Q: What is the target, and where does the antibody sit?

A: It is a DUF861 domain-containing protein from the Terrabacteria group, possibly just one domain. The site spans acidic, proline-bearing loops and neighbouring strands. Structures and outcomes here are computed, so "better" reflects a prediction, never a measured affinity.

Q: Here is the target: MEAVFSNVDRLFGQLEPDPDRPEDIDVGDPEMFVGSLTEGAIESGVWTCSVGGWPETDYAVNEVMVMVAGRLRITNEDGSVHELSAGDMFFLPKGWAGRWDVLEDMKKIYFIVE

And the starting Fv: VH: QVQLQESGAELVRPGASVKLSCKASGYLFHIRFLNWVKQRPGQGLEWIGNIQLHKGRTNYNQKFKDKATLTVDKSSNTAYIQLSSPTSEDSAVYYCTRLRPPFDYWGQGTTLTVSA VL: DIQLTQSPALMSASPGEKVTMTCSASSSISNVYWYQQKPRSSPKPWIYLTLTFKSGVPARFSGSGSGTSYSLTISSMEAEDAATYYCQQRDYPRVTFGGGTKLELK

Backbone model:
Amino acid sequence: MEAVFSNVDRLFGQLEPDPDRPEDIDVGDPEMFVGSLTEGAIESGVWTCSVGGWPETDYAVNEVMVMVAGRLRITNEDGSVHELSAGDMFFLPKGWAGRWDVLEDMKKIYFIVE
Amino acid sequence: QVQLQESGAELVRPGASVKLSCKASGYLFHIRFLNWVKQRPGQGLEWIGNIQLHKGRTNYNQKFKDKATLTVDKSSNTAYIQLSSPTSEDSAVYYCTRLRPPFDYWGQGTTLTVSA
Amino acid sequence: DIQLTQSPALMSASPGEKVTMTCSASSSISNVYWYQQKPRSSPKPWIYLTLTFKSGVPARFSGSGSGTSYSLTISSMEAEDAATYYCQQRDYPRVTFGGGTKLELK
């Protein structure tokens, strides 16, 4: 098992359509792409999404994210709202319910853990 | 590590029900699609379809829509392919696979033989 | 669905020869994946775009192409390269394989 090295520019240069795109998109028609760095106990990589929005009813993973570009609004089930832009970090726990609203085409770095 | 463990080889008579399994290990397979791929002896690879482990959503190759039924048992992280009314044309190796670049994982394959 | 056509279906090469095989798509795609398969083995991920998929794939293998036309090249054939090569594309949620190119040692 060897260490893996890359950089965000390389990962953003090698994006594939996101196979895990939400089905219940209700705002816009966002295009979503992923560039994977690691799999296994930790899944990590980069992700892009154009303007759009969708609800989440049962978030499938524990995911820590870092915004690289764009603007994202996260609305929790209790109605509280957080707007995120480059440099912001956020965590969505497994089972989380709320909304994603991408307000400007965004880029993030992500880390998925058990 | 992600691992895909398929059920053992099967020998069946024509028309006998057959159900093959693929057990995924690693928490990430709970939310991912597993694909099924058929390969007849000396022939190419054919994508049958896929199923999402978390929600059970399926997508089928039109060729296999009336032949294969994909199901999942989320509690055991196991995907299944059931073949209706097997014939000798269904004799093949069946692979389950996770296809997400740059990480592609393949099960070892299950050989199904349908007796003439 | 997008269809992939591989050419030739069968080819032979002597050690040291340059080998090129092609994969053509029925409509434009962003990328093609290549698999190597030897008898009695599962397909192995081989090449993604112009890069090897895993460590251990010899540097003599390369991929190229765009749009509807892609190729896999072996700069200098070696005996261990005799295998069947499949191209694949992913038009999520669907996956398509080419029919394969069987490469034999002459």

How are residues named?

A: Numbering is sequential along each chain. Antibody residues are marked heavy-chain or light-chain; unmarked ones are the target's. Each step modifies the parent, the best design so far.

Q: What does heavy-chain R32->K/R100->L/F103->N do?

A: Both arginines form salt bridges with D20 and E43, and the phenylalanine lies along S36 to E39. Binding is predicted to weaken greatly. No reliable pose emerges, plausibly because a positive charge and an aromatic surface vanish together.

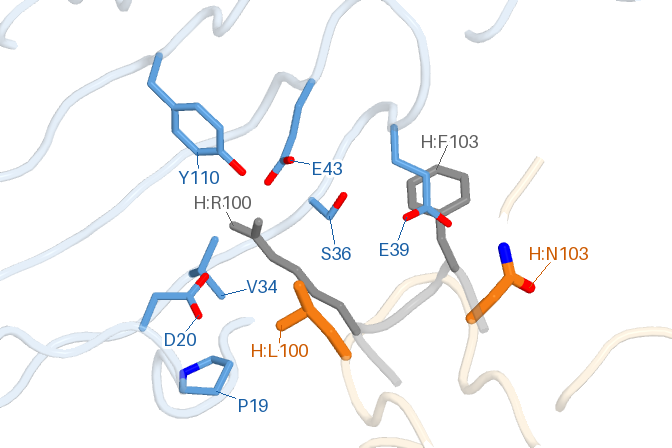
Heavy-chain R100->L/F103->N near D20, S36, E39 and E43, with old side chains gray, new ones orange and target residues blue. Throughout, dashed lines are the polar contacts of just the one model drawn; the text counts only contacts that most of the models share.

Q: And heavy-chain L28->F/P101->G with light-chain T52->N?

A: The leucine touches E43, the proline E16, and the threonine nothing consistently. This ranks better and becomes the parent. The glycine backbone hydrogen-bonds to E16, the asparagine grazes Q14, and the phenylalanine has no stable contact. Glycine supplies a backbone NH that proline lacks, which may help, though no substitution is isolated.

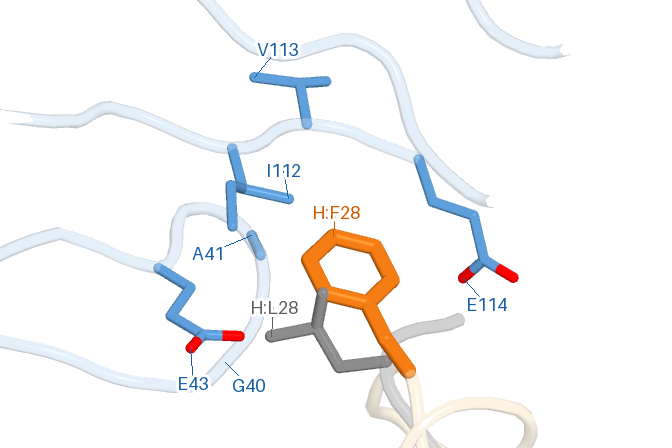
Heavy-chain L28->F near E43 and I112 to E114.

Q: What about light-chain S30->Y/R94->P?

A: The serine rests on P17, while the arginine makes no lasting contact. By the model, this is far less likely to bind. Its pose is uncertain; proline might distort CDR-L3.

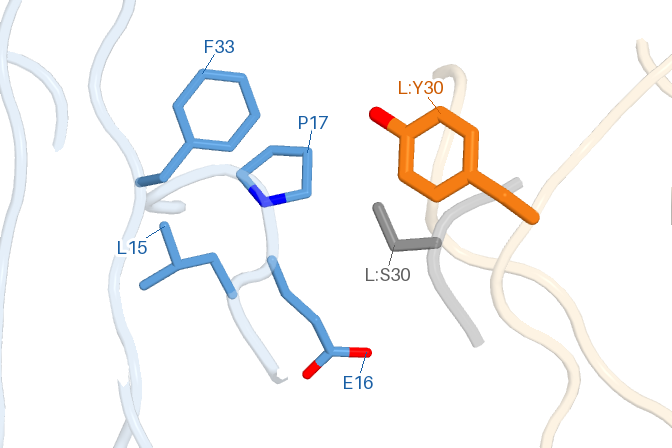
Light-chain S30->Y, overlaid on the parent's pose, near P17 and F33.

Q: Heavy-chain I31->T/P102->V with light-chain L49->V?

A: The isoleucine has no regular partner, the proline brushes S36, and the leucine meets Q14. The variant ranks far worse. It has no dependable pose, and such light contacts hardly explain why.

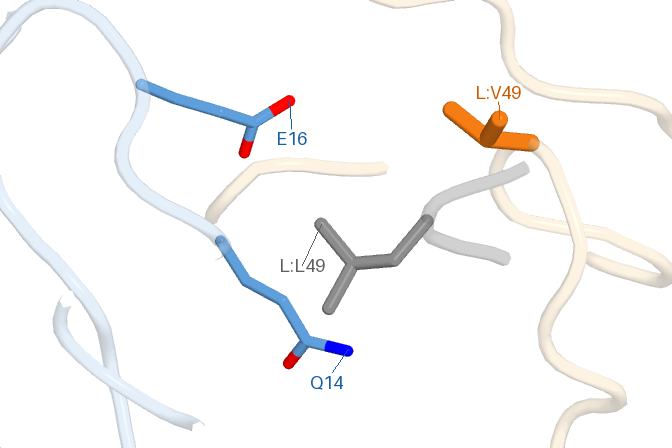
Light-chain L49->V, overlaid on the parent's pose, near Q14 and E16.

Q: How does light-chain I29->V/D91->S/V95->Y fare?

A: Only the aspartate touches the target, at P17. The change is expected to help and gives the new parent. The serine skims P17, the tyrosine skims P19, and the new valine makes no steady contact. Shedding a negative charge near an acidic loop may be the benefit.

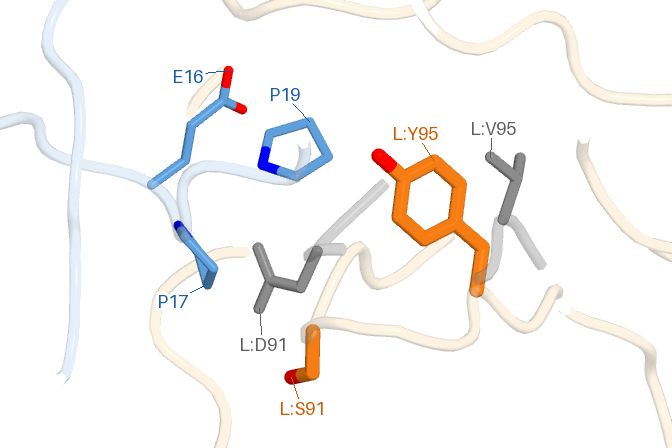
Light-chain D91->S/V95->Y near E16, P17 and P19.

Q: Heavy-chain Y27->I/F103->I with light-chain L51->K?

A: The tyrosine covers G40 and A41, the phenylalanine S36 to E39, and the leucine just reaches Q14. Predicted binding is much worse. The isoleucines keep only G40 and E39 respectively, the lysine finds no partner, and heavy-chain Y105 loses its hydrogen bond to E39. Branched side chains probably cannot cover what the rings do.

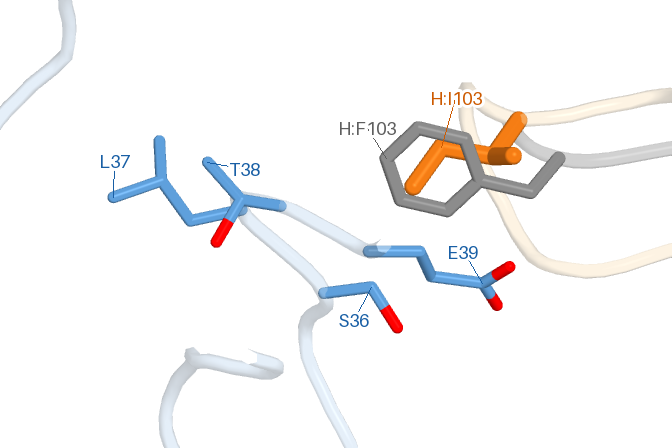
Heavy-chain F103->I beside S36 to E39.

Q: What happens with light-chain L49->V/Y92->H?

A: The leucine lightly touches Q14 to E16, and the tyrosine lies against P19 and R21. This is expected to hurt badly. The valine loses contact and the histidine only grazes P17. New hydrogen bonds to Q14 and L15 apparently cannot offset the lost packing.

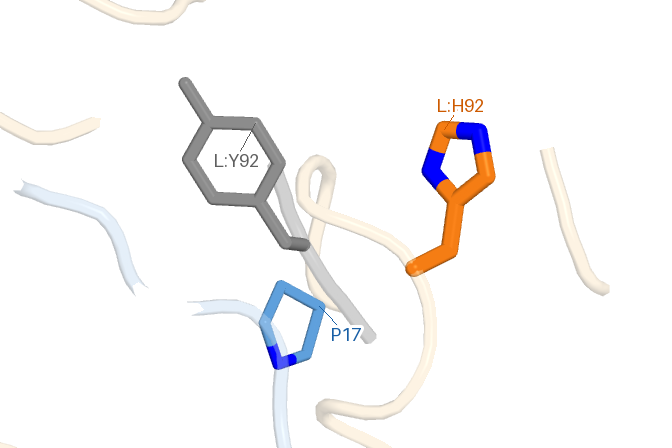
Light-chain Y92->H near P17, with the parent overlaid on the new pose.

Q: And heavy-chain F28->S/F33->H/R100->A?

A: In this parent, the first phenylalanine contacts E43, V61 and I112 to E114, the second touches P19, and the arginine bridges D20 and E43. The result ranks far worse. The serine retains only E43 and the alanine forms no salt bridges, losses that likely outweigh the histidine's hydrogen bond to the P19 backbone.

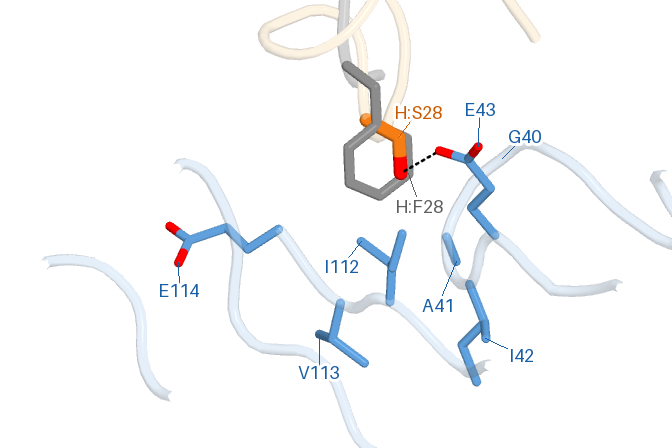
Heavy-chain F28->S near E43 and I112 to E114.

Q: Heavy-chain Y105->N with light-chain S91->Y/Y92->M?

A: Heavy-chain Y105 hydrogen-bonds to E39, the serine brushes P17, and light-chain Y92 meets P19 and R21. The model finds binding much less likely. No trustworthy pose remains, perhaps because both contacting tyrosines are gone.

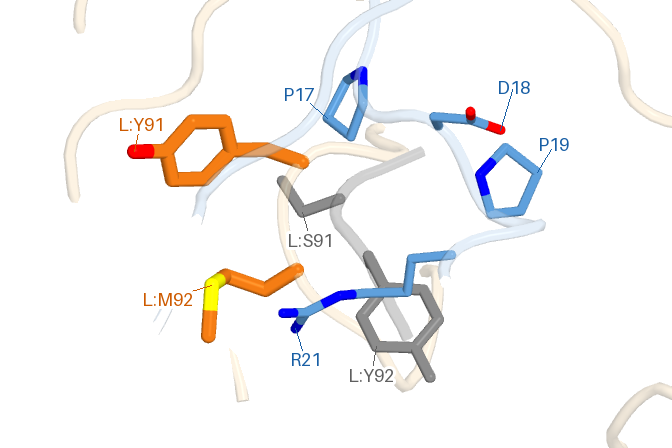
Light-chain S91->Y/Y92->M, overlaid on the parent's pose, near P17, P19 and R21.

Q: What about light-chain N31->R/L49->Y/Y92->K?

A: The asparagine hydrogen-bonds to the L15 backbone, the leucine skims Q14 to E16, and the tyrosine covers P19 and R21. Binding is predicted to weaken. The arginine bonds to the Q14 and L15 backbones, but the other two lose contact, suggesting that added positive charge cannot replace packing.

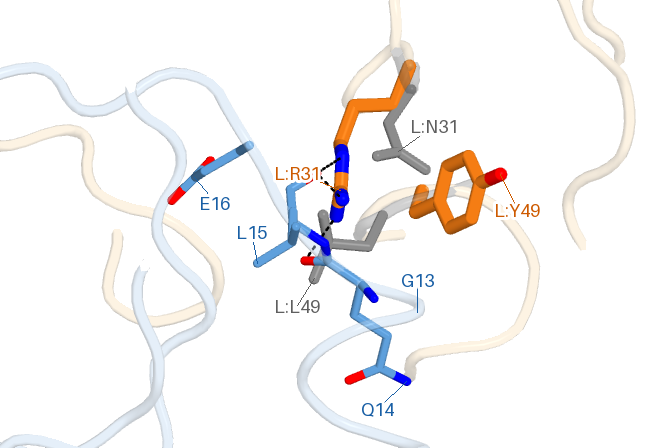
Light-chain N31->R/L49->Y near Q14, L15 and E16.

Q: Heavy-chain H30->R/I31->F?

A: Both graze A60, and the isoleucine also D20 and V61. The pair ranks worse. The arginine gains a salt bridge with E114 and the phenylalanine rests on E43, so the contacts leave the decline unexplained.

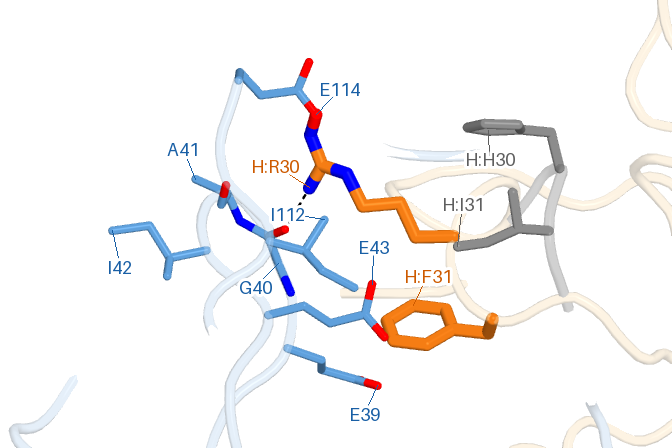
Heavy-chain H30->R/I31->F near E43 and E114, with the parent overlaid on the new pose.

Q: And light-chain S30->Y/N52->Q?

A: The serine brushes L15, P17 and F33, and the asparagine hydrogen-bonds to Q14. This is predicted to bind worse. The tyrosine settles against P17 and F33, but the longer glutamine loses the Q14 bond, a possible cause.

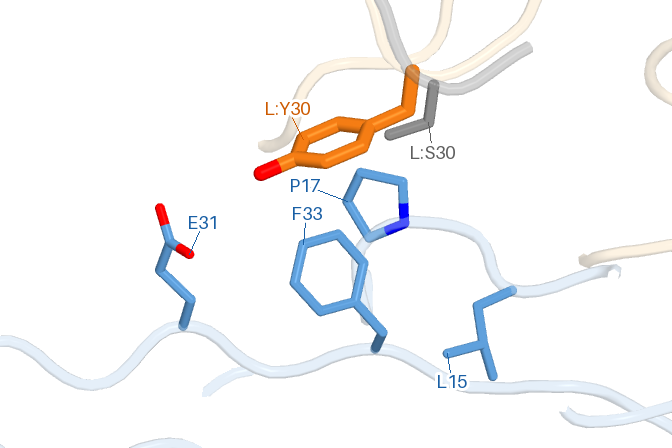
Light-chain S30->Y near L15, P17, E31 and F33.

Q: Heavy-chain Y27->F with light-chain L49->I/N52->Q?

A: The tyrosine sits on G40 and A41, the leucine skims Q14 to E16, and the asparagine bonds to Q14. Though conservative, these substitutions are expected to hurt greatly. The pose is unreliable, so the cause stays unclear.

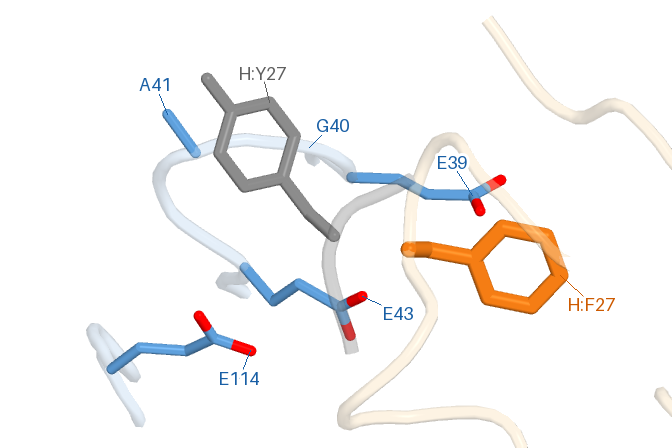
Heavy-chain Y27->F near G40 and A41.

Q: How about heavy-chain R32->H with light-chain S30->Y?

A: The arginine bridges D20 and E43, and the serine grazes L15, P17 and F33. Binding is predicted to strengthen, making this the parent. The histidine hydrogen-bonds to E43, heavy-chain R57 picks up a salt bridge with D20, and the tyrosine lies against P17 and F33. That packing may help, but the same tyrosine appears in two poorer variants, so its companions seem to matter.

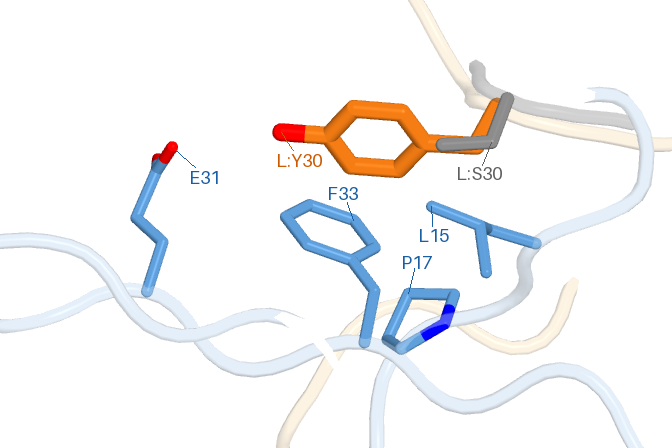
Light-chain S30->Y beside L15, P17, E31 and F33.

Q: Heavy-chain H32->R/F103->K with light-chain S91->D?

A: The histidine bonds to E43, the phenylalanine spans S36 to E39, and the serine brushes P17. The design ranks far worse. The arginine regains its salt bridges and the aspartate still brushes P17, but the lysine merely grazes E39. Lost strand packing and the restored negative charge are plausible causes.

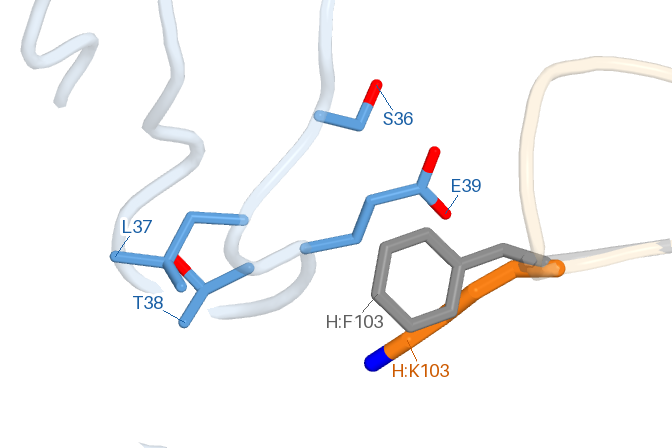
Heavy-chain F103->K beside S36 to E39.

Q: And heavy-chain F33->G/F103->L/Y105->L?

A: These rings contact P19 and D20, S36 to E39, and E39, respectively. Predicted binding weakens sharply. No convincing pose forms, probably because so much aromatic surface disappears.

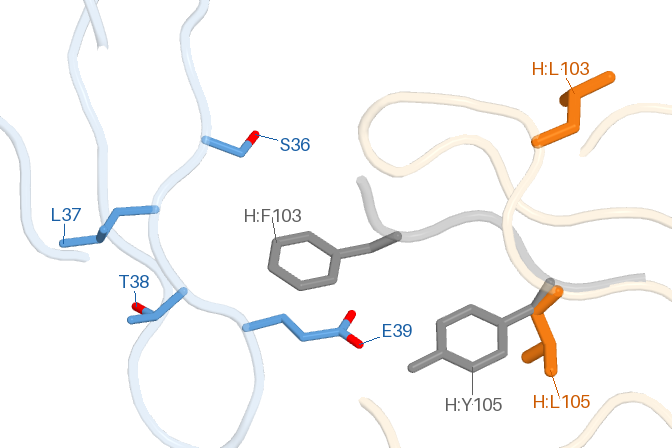
Heavy-chain F103->L/Y105->L, overlaid on the parent's pose, beside S36 to E39.

Q: Which design is best overall?

A: The one carrying heavy-chain L28->F/R32->H/P101->G and light-chain I29->V/S30->Y/T52->N/D91->S/V95->Y. It ranks far better than the start, with a confidently predicted interface.

Its sequences: VH: QVQLQESGAELVRPGASVKLSCKASGYFFHIHFLNWVKQRPGQGLEWIGNIQLHKGRTNYNQKFKDKATLTVDKSSNTAYIQLSSPTSEDSAVYYCTRLRGPFDYWGQGTTLTVSA VL: DIQLTQSPALMSASPGEKVTMTCSASSSVYNVYWYQQKPRSSPKPWIYLTLNFKSGVPARFSGSGSGTSYSLTISSMEAEDAATYYCQQRSYPRYTFGGGTKLELK

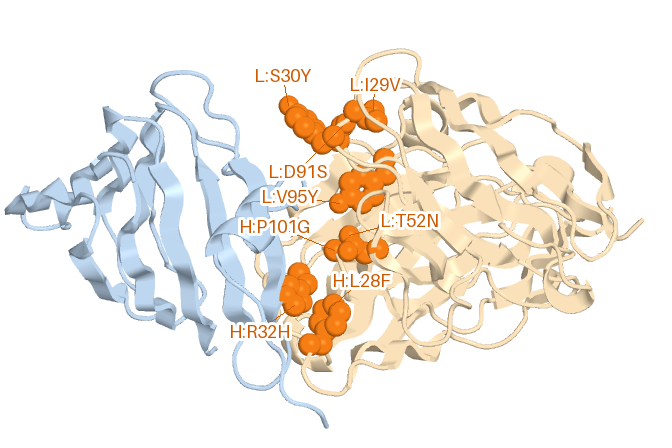
The whole final complex, with the target pale blue, the binder pale orange and side chains differing from the start as orange spheres.

Q: What does this target want from a binder?

A: The predictions favor aromatic packing: heavy-chain F103 along S36 to E39, heavy-chain Y27 on G40 and A41, light-chain Y92 on P19 and R21, and light-chain Y30 on P17 and F33. A CDR-H1 phenylalanine covers I112 to E114; in the final model it is heavy-chain F29 rather than heavy-chain F28.

They also favor arginines facing acids: heavy-chain R57 at D20 and E23, heavy-chain R98 at E39, heavy-chain R100 at E39 and E43, and light-chain R90 at E16. Hydrogen bonds complete the fit, from heavy-chain G101 to E16, heavy-chain H32 to E43, heavy-chain Y105 to E39 and light-chain N52 to Q14.

They disfavor replacing heavy-chain R100 or F103, or light-chain L49 or Y92, as well as an acid at light-chain position 91 and positive charge gained at the expense of packing. Because substitutions always come in groups, each single-position preference remains an inference.